# Minibinder mutations against a head-tail adaptor protein

The target was a head-tail adaptor protein from Alphaproteobacteria.

Target sequence: MSAAARRVLAALYAVTVTETPYGGQARTYELLGQIWLNPGKVGGRRRSGPDGQQRIETWRVTTGLDPRLNAGRVLEFEGVRWRILAVATGPAETDLELERLA

Starting binder sequence: MNALEVFRLAARELSIEELKEALEKARKGEYIYIISKDGKTIIEFDSNGSPGYDRLRAEITEDVMKEKQ

In silico complex, binder last:
């Protein structure tokens, strides 16, 4: 089907953040495996930051039912990392809202 | 376990050449990335913008280098 011809393969990572007042932050990305995504709309939104307006790139994708999908986990596709902002699980598919990481 | 302890454990897996690079990055306050031998784990060590934190990472790196020499 045409949607199948547009699927992309992404790596899925679990992310753990370790912090202390004196030790800074360490972010550990543990590869959980691969997942096929149906690409959806790439968009953007603006957010005020300390250096003025920042554009945050977003991406909406769908995929199958997969218990590894949680908000905060990271998908990597073509060298770009995307944080999962939202997971909406339906009866047969999962809708993901992604935010591009710097 | 705190981020400096995580860094120490991860740094022990680095070669001397990789440790020299990490030392320079620590002194400059740059992010340090350590990838596991099997490639499945990437650890990103944030600078956090503190000269004290930069110094501690550099000291740990030097300590690990001494362990290997």
């Amino acid at each position: 089907m045409s949607a199948a011809a547009r699927r992309v393969l992404a790596a899925l990572y679990a992310v753990t953040v370790t912090e202390t007042p004196y030790g800074g932050q360490a972010r550990t990305y543990e590869l959980l495996g691969q997942i096929w995504l149906n690409p959806g709309k790439v968009g953007g939104r603006r957010r005020s930051g300390p250096d003025g307006q920042q554009r945050i790139e977003t991406w909406r994708v769908t995929t199958g039912l997969d218990p590894r999908l949680n908000a905060g986990r990271v998908l990597e596709f073509e060298g770009v990392r995307w944080r999962i902002l939202a997971v909406a699980t339906g009866p047969a598919e999962t809708d993901l809202e992604l935010e591009r990481l710097a | 376990m705190n981020a400096l302890e995580v860094f120490r454990l991860a740094a022990r897996e680095l070669s001397i050449e990789e440790l020299k690079e990490a030392l320079e990055k620590a002194r400059k306050g740059e992010y340090i990335y350590i990838i596991s031998k099997d490639g499945k784990t990437i650890i990103e060590f944030d600078s956090n913008g503190s000269p004290g934190y930069d110094r501690l990472r550099a000291e740990i790196t030097e300590d690990v280098m001494k362990e290997k020499q």

All structures and binding outcomes described here were predicted by computation, not measured.

## N48K

In our computational screen, the binder loop mutation N48K was predicted to weaken binding. It replaced a neutral amide with a longer, positively charged side chain. Neither the starting design nor the mutant could be placed reliably on the target, so no contact explained the loss.

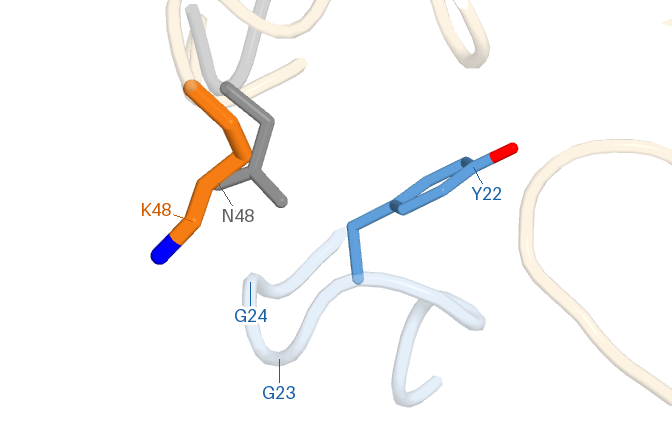
N48K near target Y22, G23 and G24, with the old binder laid onto the new pose, the old side chain gray, the new one orange and target residues blue. Each close-up shows one of several predicted models, with close polar atoms joined by dashes; a bond that most other predictions lack is treated as absent in the text.

## N2L

With N2L, recognition of the target was expected to deteriorate. A polar loop residue at the binder's N-terminus became hydrophobic, but the binding mode stayed too uncertain to assign leucine a partner.

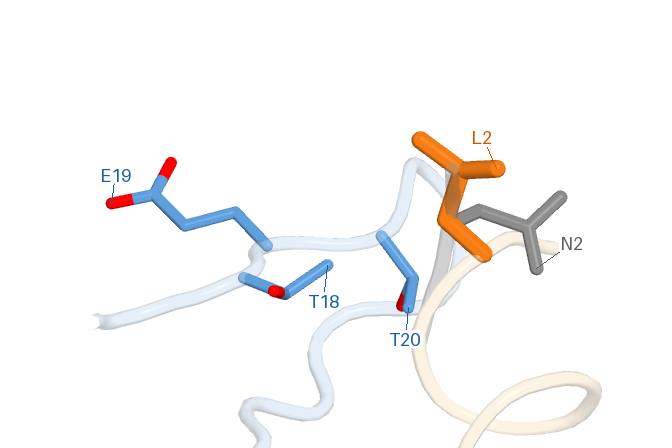
N2L beside target T18, E19 and T20.

## A3R

With A3R installed, the design was predicted to be an inferior binder. A methyl group in its first helix gave way to a long, positive side chain, and no dependable pose emerged.

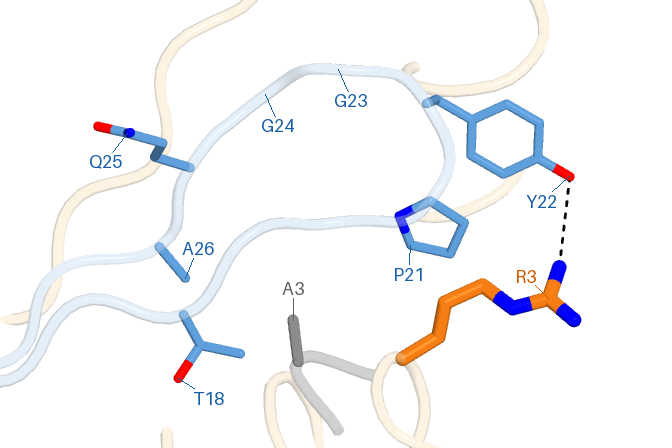
A3R with target T18 and the stretch from P21 to A26.

## E44K

In the screen, E44K was predicted to weaken binding. It reversed a charge on the binder's second strand, although without a trustworthy pose the loss could not be traced to any particular repulsion.

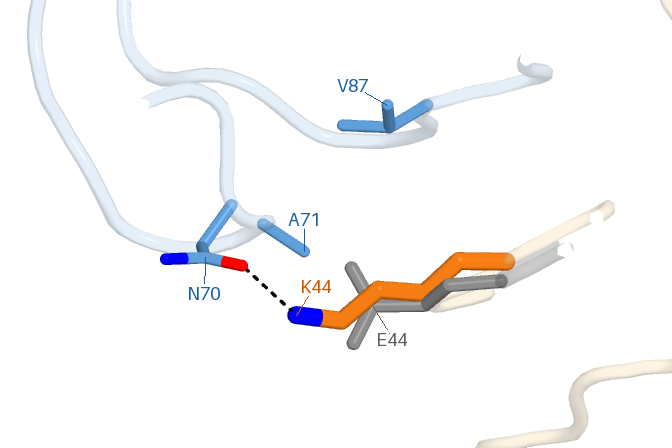
E44K near target N70, A71 and V87, with the old binder laid onto the new pose.

## T41N and F45R

When T41N and F45R were made together, predicted recognition deteriorated. The binder's second strand lost a β-branched residue and an aromatic one, both types that generally suit β-sheets. The pose remained unresolved, and neither mutation was tested alone.

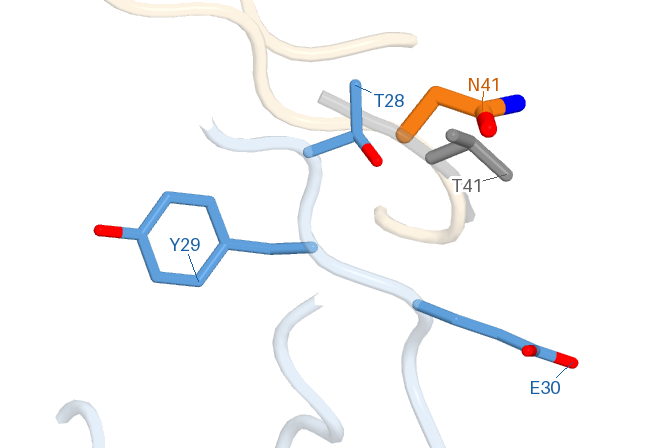
T41N beside target T28, Y29 and E30.

## K40M

The mutant carrying K40M was modelled as an inferior binder. Methionine kept a long, flexible side chain in this binder loop while removing its charge. There were no reliable contacts to interpret.

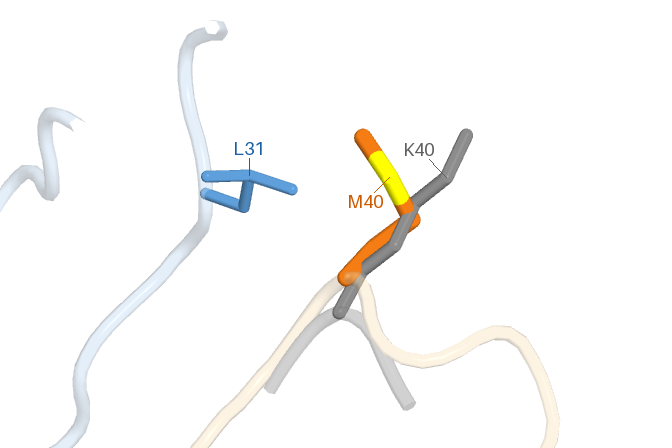
K40M beside target L31.

## A3M

Our screen predicted that A3M would weaken binding. As with arginine, a larger side chain fared worse than alanine in this helical position of the binder. Size may have mattered, but the pose was too uncertain to show it.

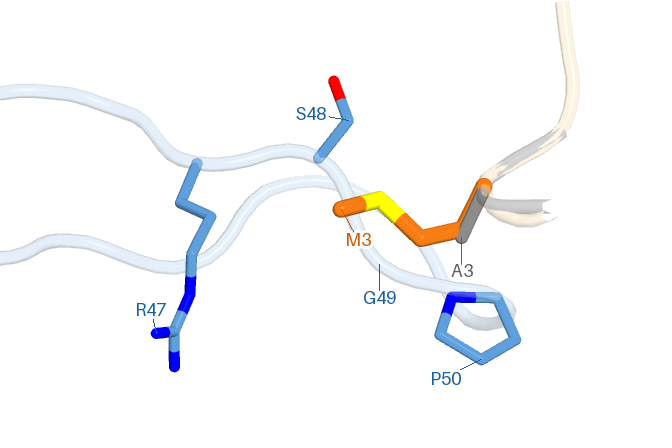
A3M near target R47, S48, G49 and P50, with the old binder superimposed on the new pose.

## E44Y

Recognition was expected to deteriorate with E44Y. Tyrosine usually suits a strand, yet like lysine it ranked below the binder's glutamate. This suggested some value in the negative charge, though neither pose was dependable.

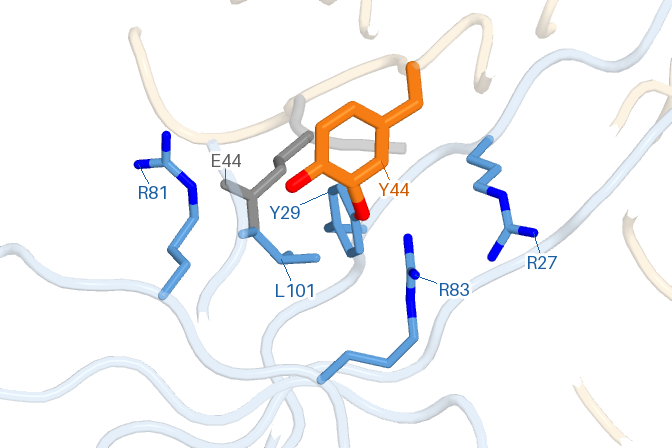
E44Y near target R27, Y29, R81, R83 and L101, with the old binder laid onto the new pose.

## L4Q

With L4Q installed, the binder was predicted to be inferior. Its first helix traded a hydrophobic side chain for a polar one, which might have cost packing, but the complex remained poorly defined.

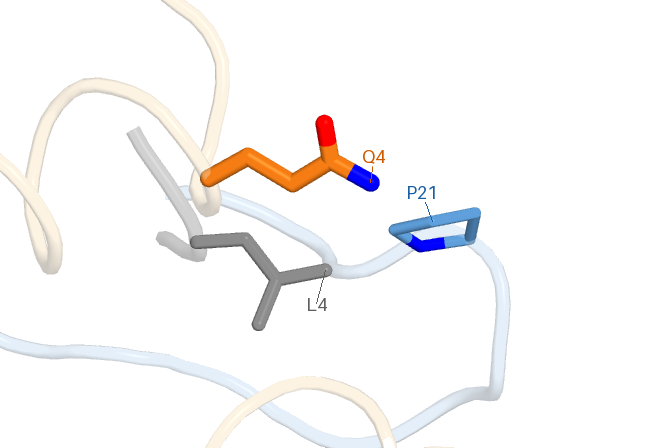
L4Q near target P21, with the old binder superimposed on the new pose.

## A3N and E44L

In the screen, A3N with E44L was predicted to weaken binding. Asparagine suits a helix less well than alanine, and leucine removed a charge from the binder's second strand. Their effects could not be separated, and no reliable pose appeared. The starting design remained the parent sequence.

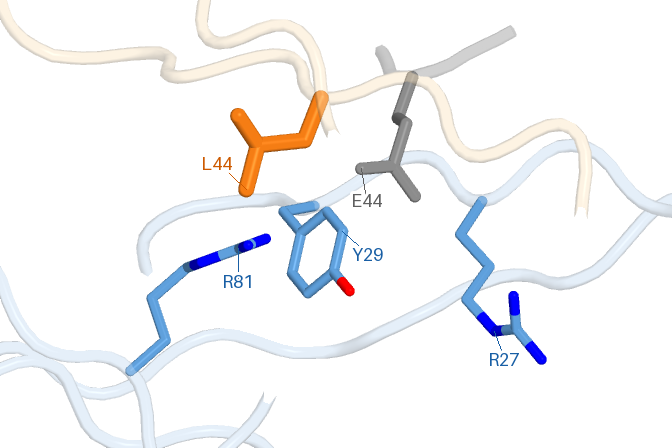
E44L beside target R27, Y29 and R81.

## Y33K

With Y33K, recognition was predicted to improve greatly. Lysine replaced an aromatic ring on the binder's first strand, and the previously uncertain complex took on a well-defined pose.

The local contacts did not explain the gain: binder K33 merely lay near target R81, a like charge that would ordinarily repel it. The effect may have been indirect, or may have come from removing tyrosine. This mutant became the parent sequence.

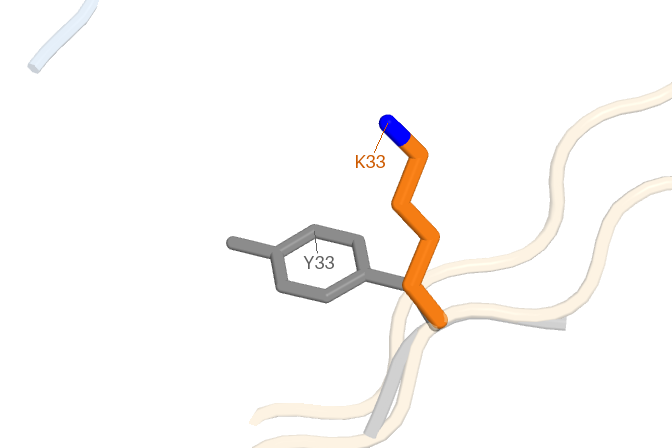
Y33K, with no target residue close enough to be drawn.

## S50D

With S50D installed, the design was predicted to be a far inferior binder. In the parent sequence, binder loop residue S50 rested against target Y22, whereas the mutant could no longer be placed reliably. A larger, charged side chain is costly to strip of water, and probably fitted poorly so close to the target's loop.

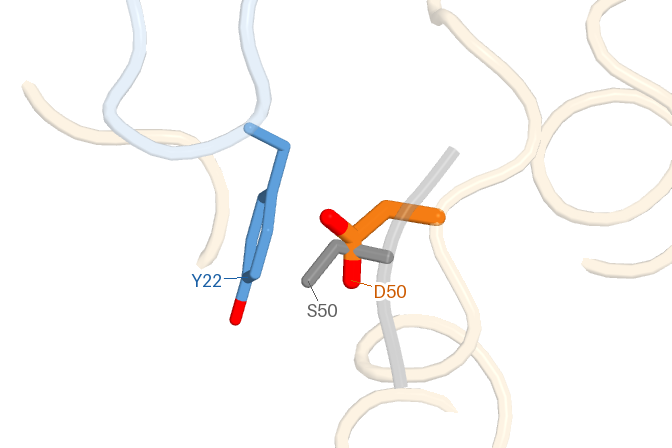
S50D beside target Y22.

## D46E

In our computational screen, D46E was predicted to weaken binding. This residue on the binder's second strand kept its backbone hydrogen bond with target Q25, but the surrounding contacts shifted.

Binder E44 gained packing against target Y29, and binder F45 replaced S47 against target T20. Binder N48 lost its hydrogen bond to the backbone of target Y22, and binder L56 left target P21. Those losses may have outweighed the gains, and the parent sequence kept aspartate.

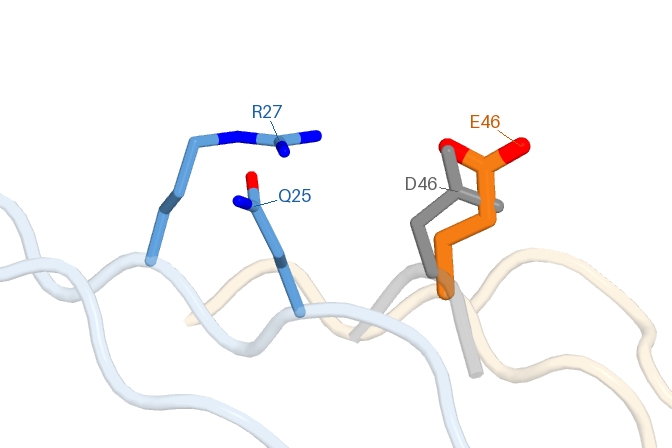
D46E beside target Q25 and R27.

## I43H

Recognition was expected to improve with I43H. Isoleucine on the binder's second strand had only grazed target R27 and T28, while histidine both packed against T28 and hydrogen-bonded to it. A flat, polar ring plausibly suited threonine, which offers both a methyl and a hydroxyl group.

Elsewhere, binder A3 moved from target P21 to E19 and A26, and binder S50 gained a hydrogen bond to the backbone of target Y22. Binder V6 and I42 lost packing against target T18 and Y29, respectively. I43H joined Y33K in the parent sequence.

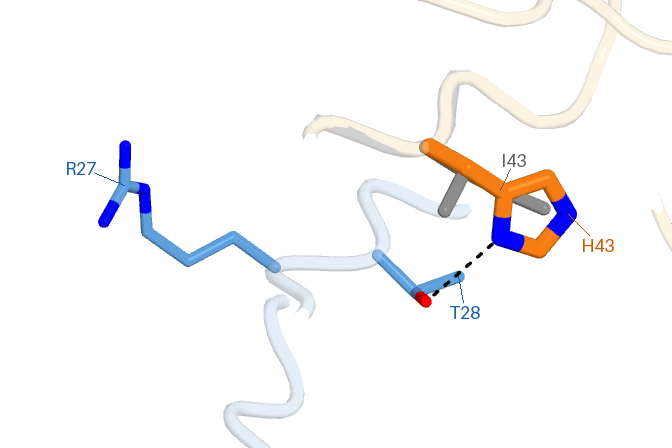
I43H beside target R27 and T28.

## H43Y and Y53I

With H43Y and Y53I installed, the design was predicted to be a roughly equivalent binder. Binder Y43 still packed against target T28 but lacked histidine's hydrogen bond. In the binder's third helix, Y53 had rested on target T20 and G24, whereas I53 only brushed T20, Y22 and G23. Binder A3 also lost its packing on target A26, and target Y22 lost the hydrogen bond from binder S50 and the packing from L56.

These losses did not explain the level outcome. Perhaps a ring at position 43 mattered more than its hydrogen bond, or one mutation offset the other. Neither was carried forward.

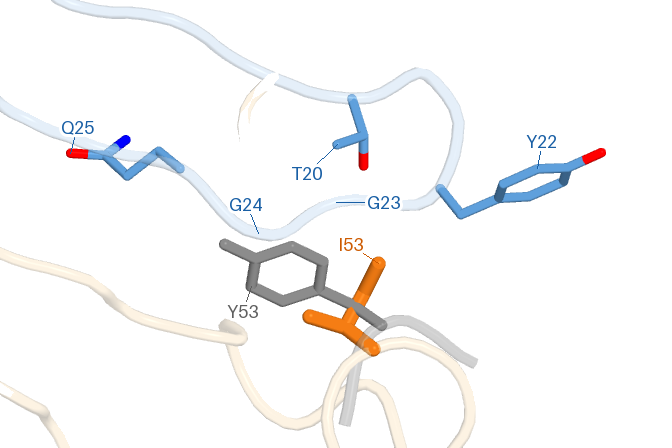
Y53I with target T20 and the stretch from Y22 to Q25.

## D46E and Y53F

In the screen, D46E with Y53F was predicted to strengthen binding. Binder E46 retained the backbone hydrogen bond with target Q25 but lost the salt bridge to target R27 that D46 made in this parent sequence. Binder F53 packed on target T20 and G24 as tyrosine had, so that contact did not require the hydroxyl. Binder S50 gained packing against target G23.

D46E alone had been unfavorable, which made Y53F a tempting explanation. However, that test preceded I43H, and Y53F was never tried alone, so the credit belonged to the pair. Both entered the parent sequence.

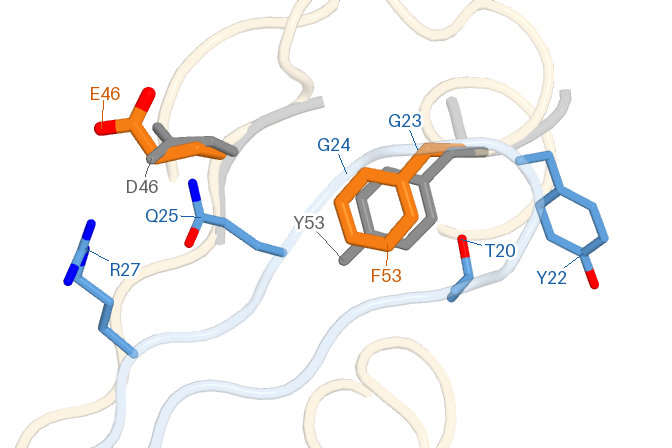
Y53F and D46E with target T20, Y22, G23, G24, Q25 and R27.

## V6H

With V6H, predicted recognition deteriorated. Valine in the binder's first helix had packed against target A26. Histidine met target T18 instead, and binder H43 lost its packing on target T28. The bulkier, more polar ring may have disturbed the fit along the target's strand, and valine was retained.

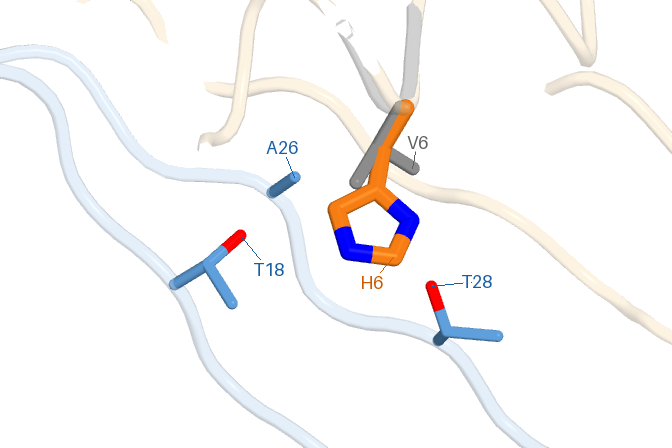
V6H beside target T18, A26 and T28.

## I42P and F53S

The mutant carrying I42P and F53S was modelled as a far inferior binder. Binder I42 had packed against target Y13 and shared a backbone hydrogen bond with target Y29, while binder F53 had covered target T20 and G24. The mutant had no dependable pose.

Proline lacks a backbone NH and tends to disrupt strand pairing, and serine offers little of an aromatic ring's packing surface. Either or both could have caused the loss, and neither was kept.

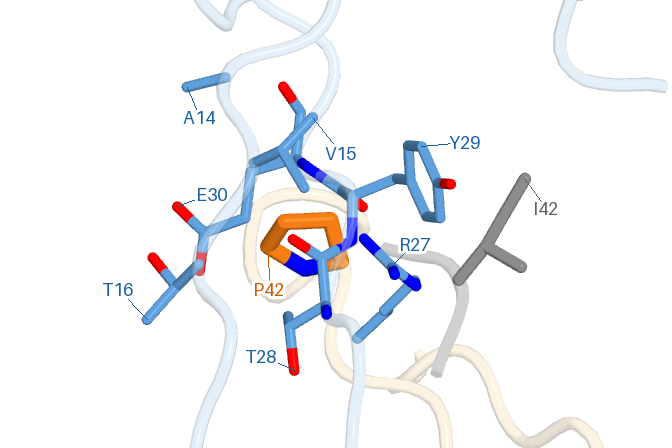
I42P near target A14 to T16 and R27 to E30, with the mutant laid onto the earlier design's pose.

## The best design: Y33K, I43H, D46E and Y53F

With these four mutations, the design was predicted to bind far better than the starting sequence, through a confidently modelled interface.

Final binder sequence: MNALEVFRLAARELSIEELKEALEKARKGEYIKIISKDGKTIHEFESNGSPGFDRLRAEITEDVMKEKQ

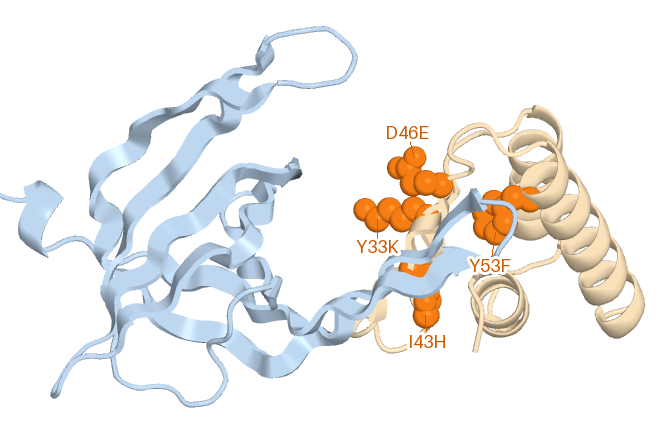
The whole final complex, with the target pale blue, the binder pale orange and side chains that differ from the start as orange spheres.

## What the predictions favored

The predictions favored a binder that paired along a target strand. Binder K40, I42, E44, E46 and S47 formed backbone hydrogen bonds with target L31, Y29, R27, Q25 and G24, respectively. Side chains reinforced this pairing: hydrophobic I42 against target Y13, the ring of H43 against target T28, and aromatic F45 against target A26. Binder E44 packed on target Y29 and formed a salt bridge with target R81, consistent with the poorer ranking of every mutant that replaced it.

Around the strand, the predictions favored compact binder residues: A3 and V6 against target A26, and S50 at target Y22 and G23. Binder L4 and F53 supplied hydrophobic packing on target T20, as L56 did on target Y22. Phenylalanine at 53 was favored together with glutamate at 46, although a mutant with I53 and Y43 had matched its parent sequence. Lysine was strongly preferred to tyrosine at binder position 33, for reasons the contacts did not reveal.

The predictions argued against larger side chains at binder positions 3 and 6, glutamine at 4, loss of the acid at 44, and especially aspartate at 50 or proline at 42 combined with serine at 53.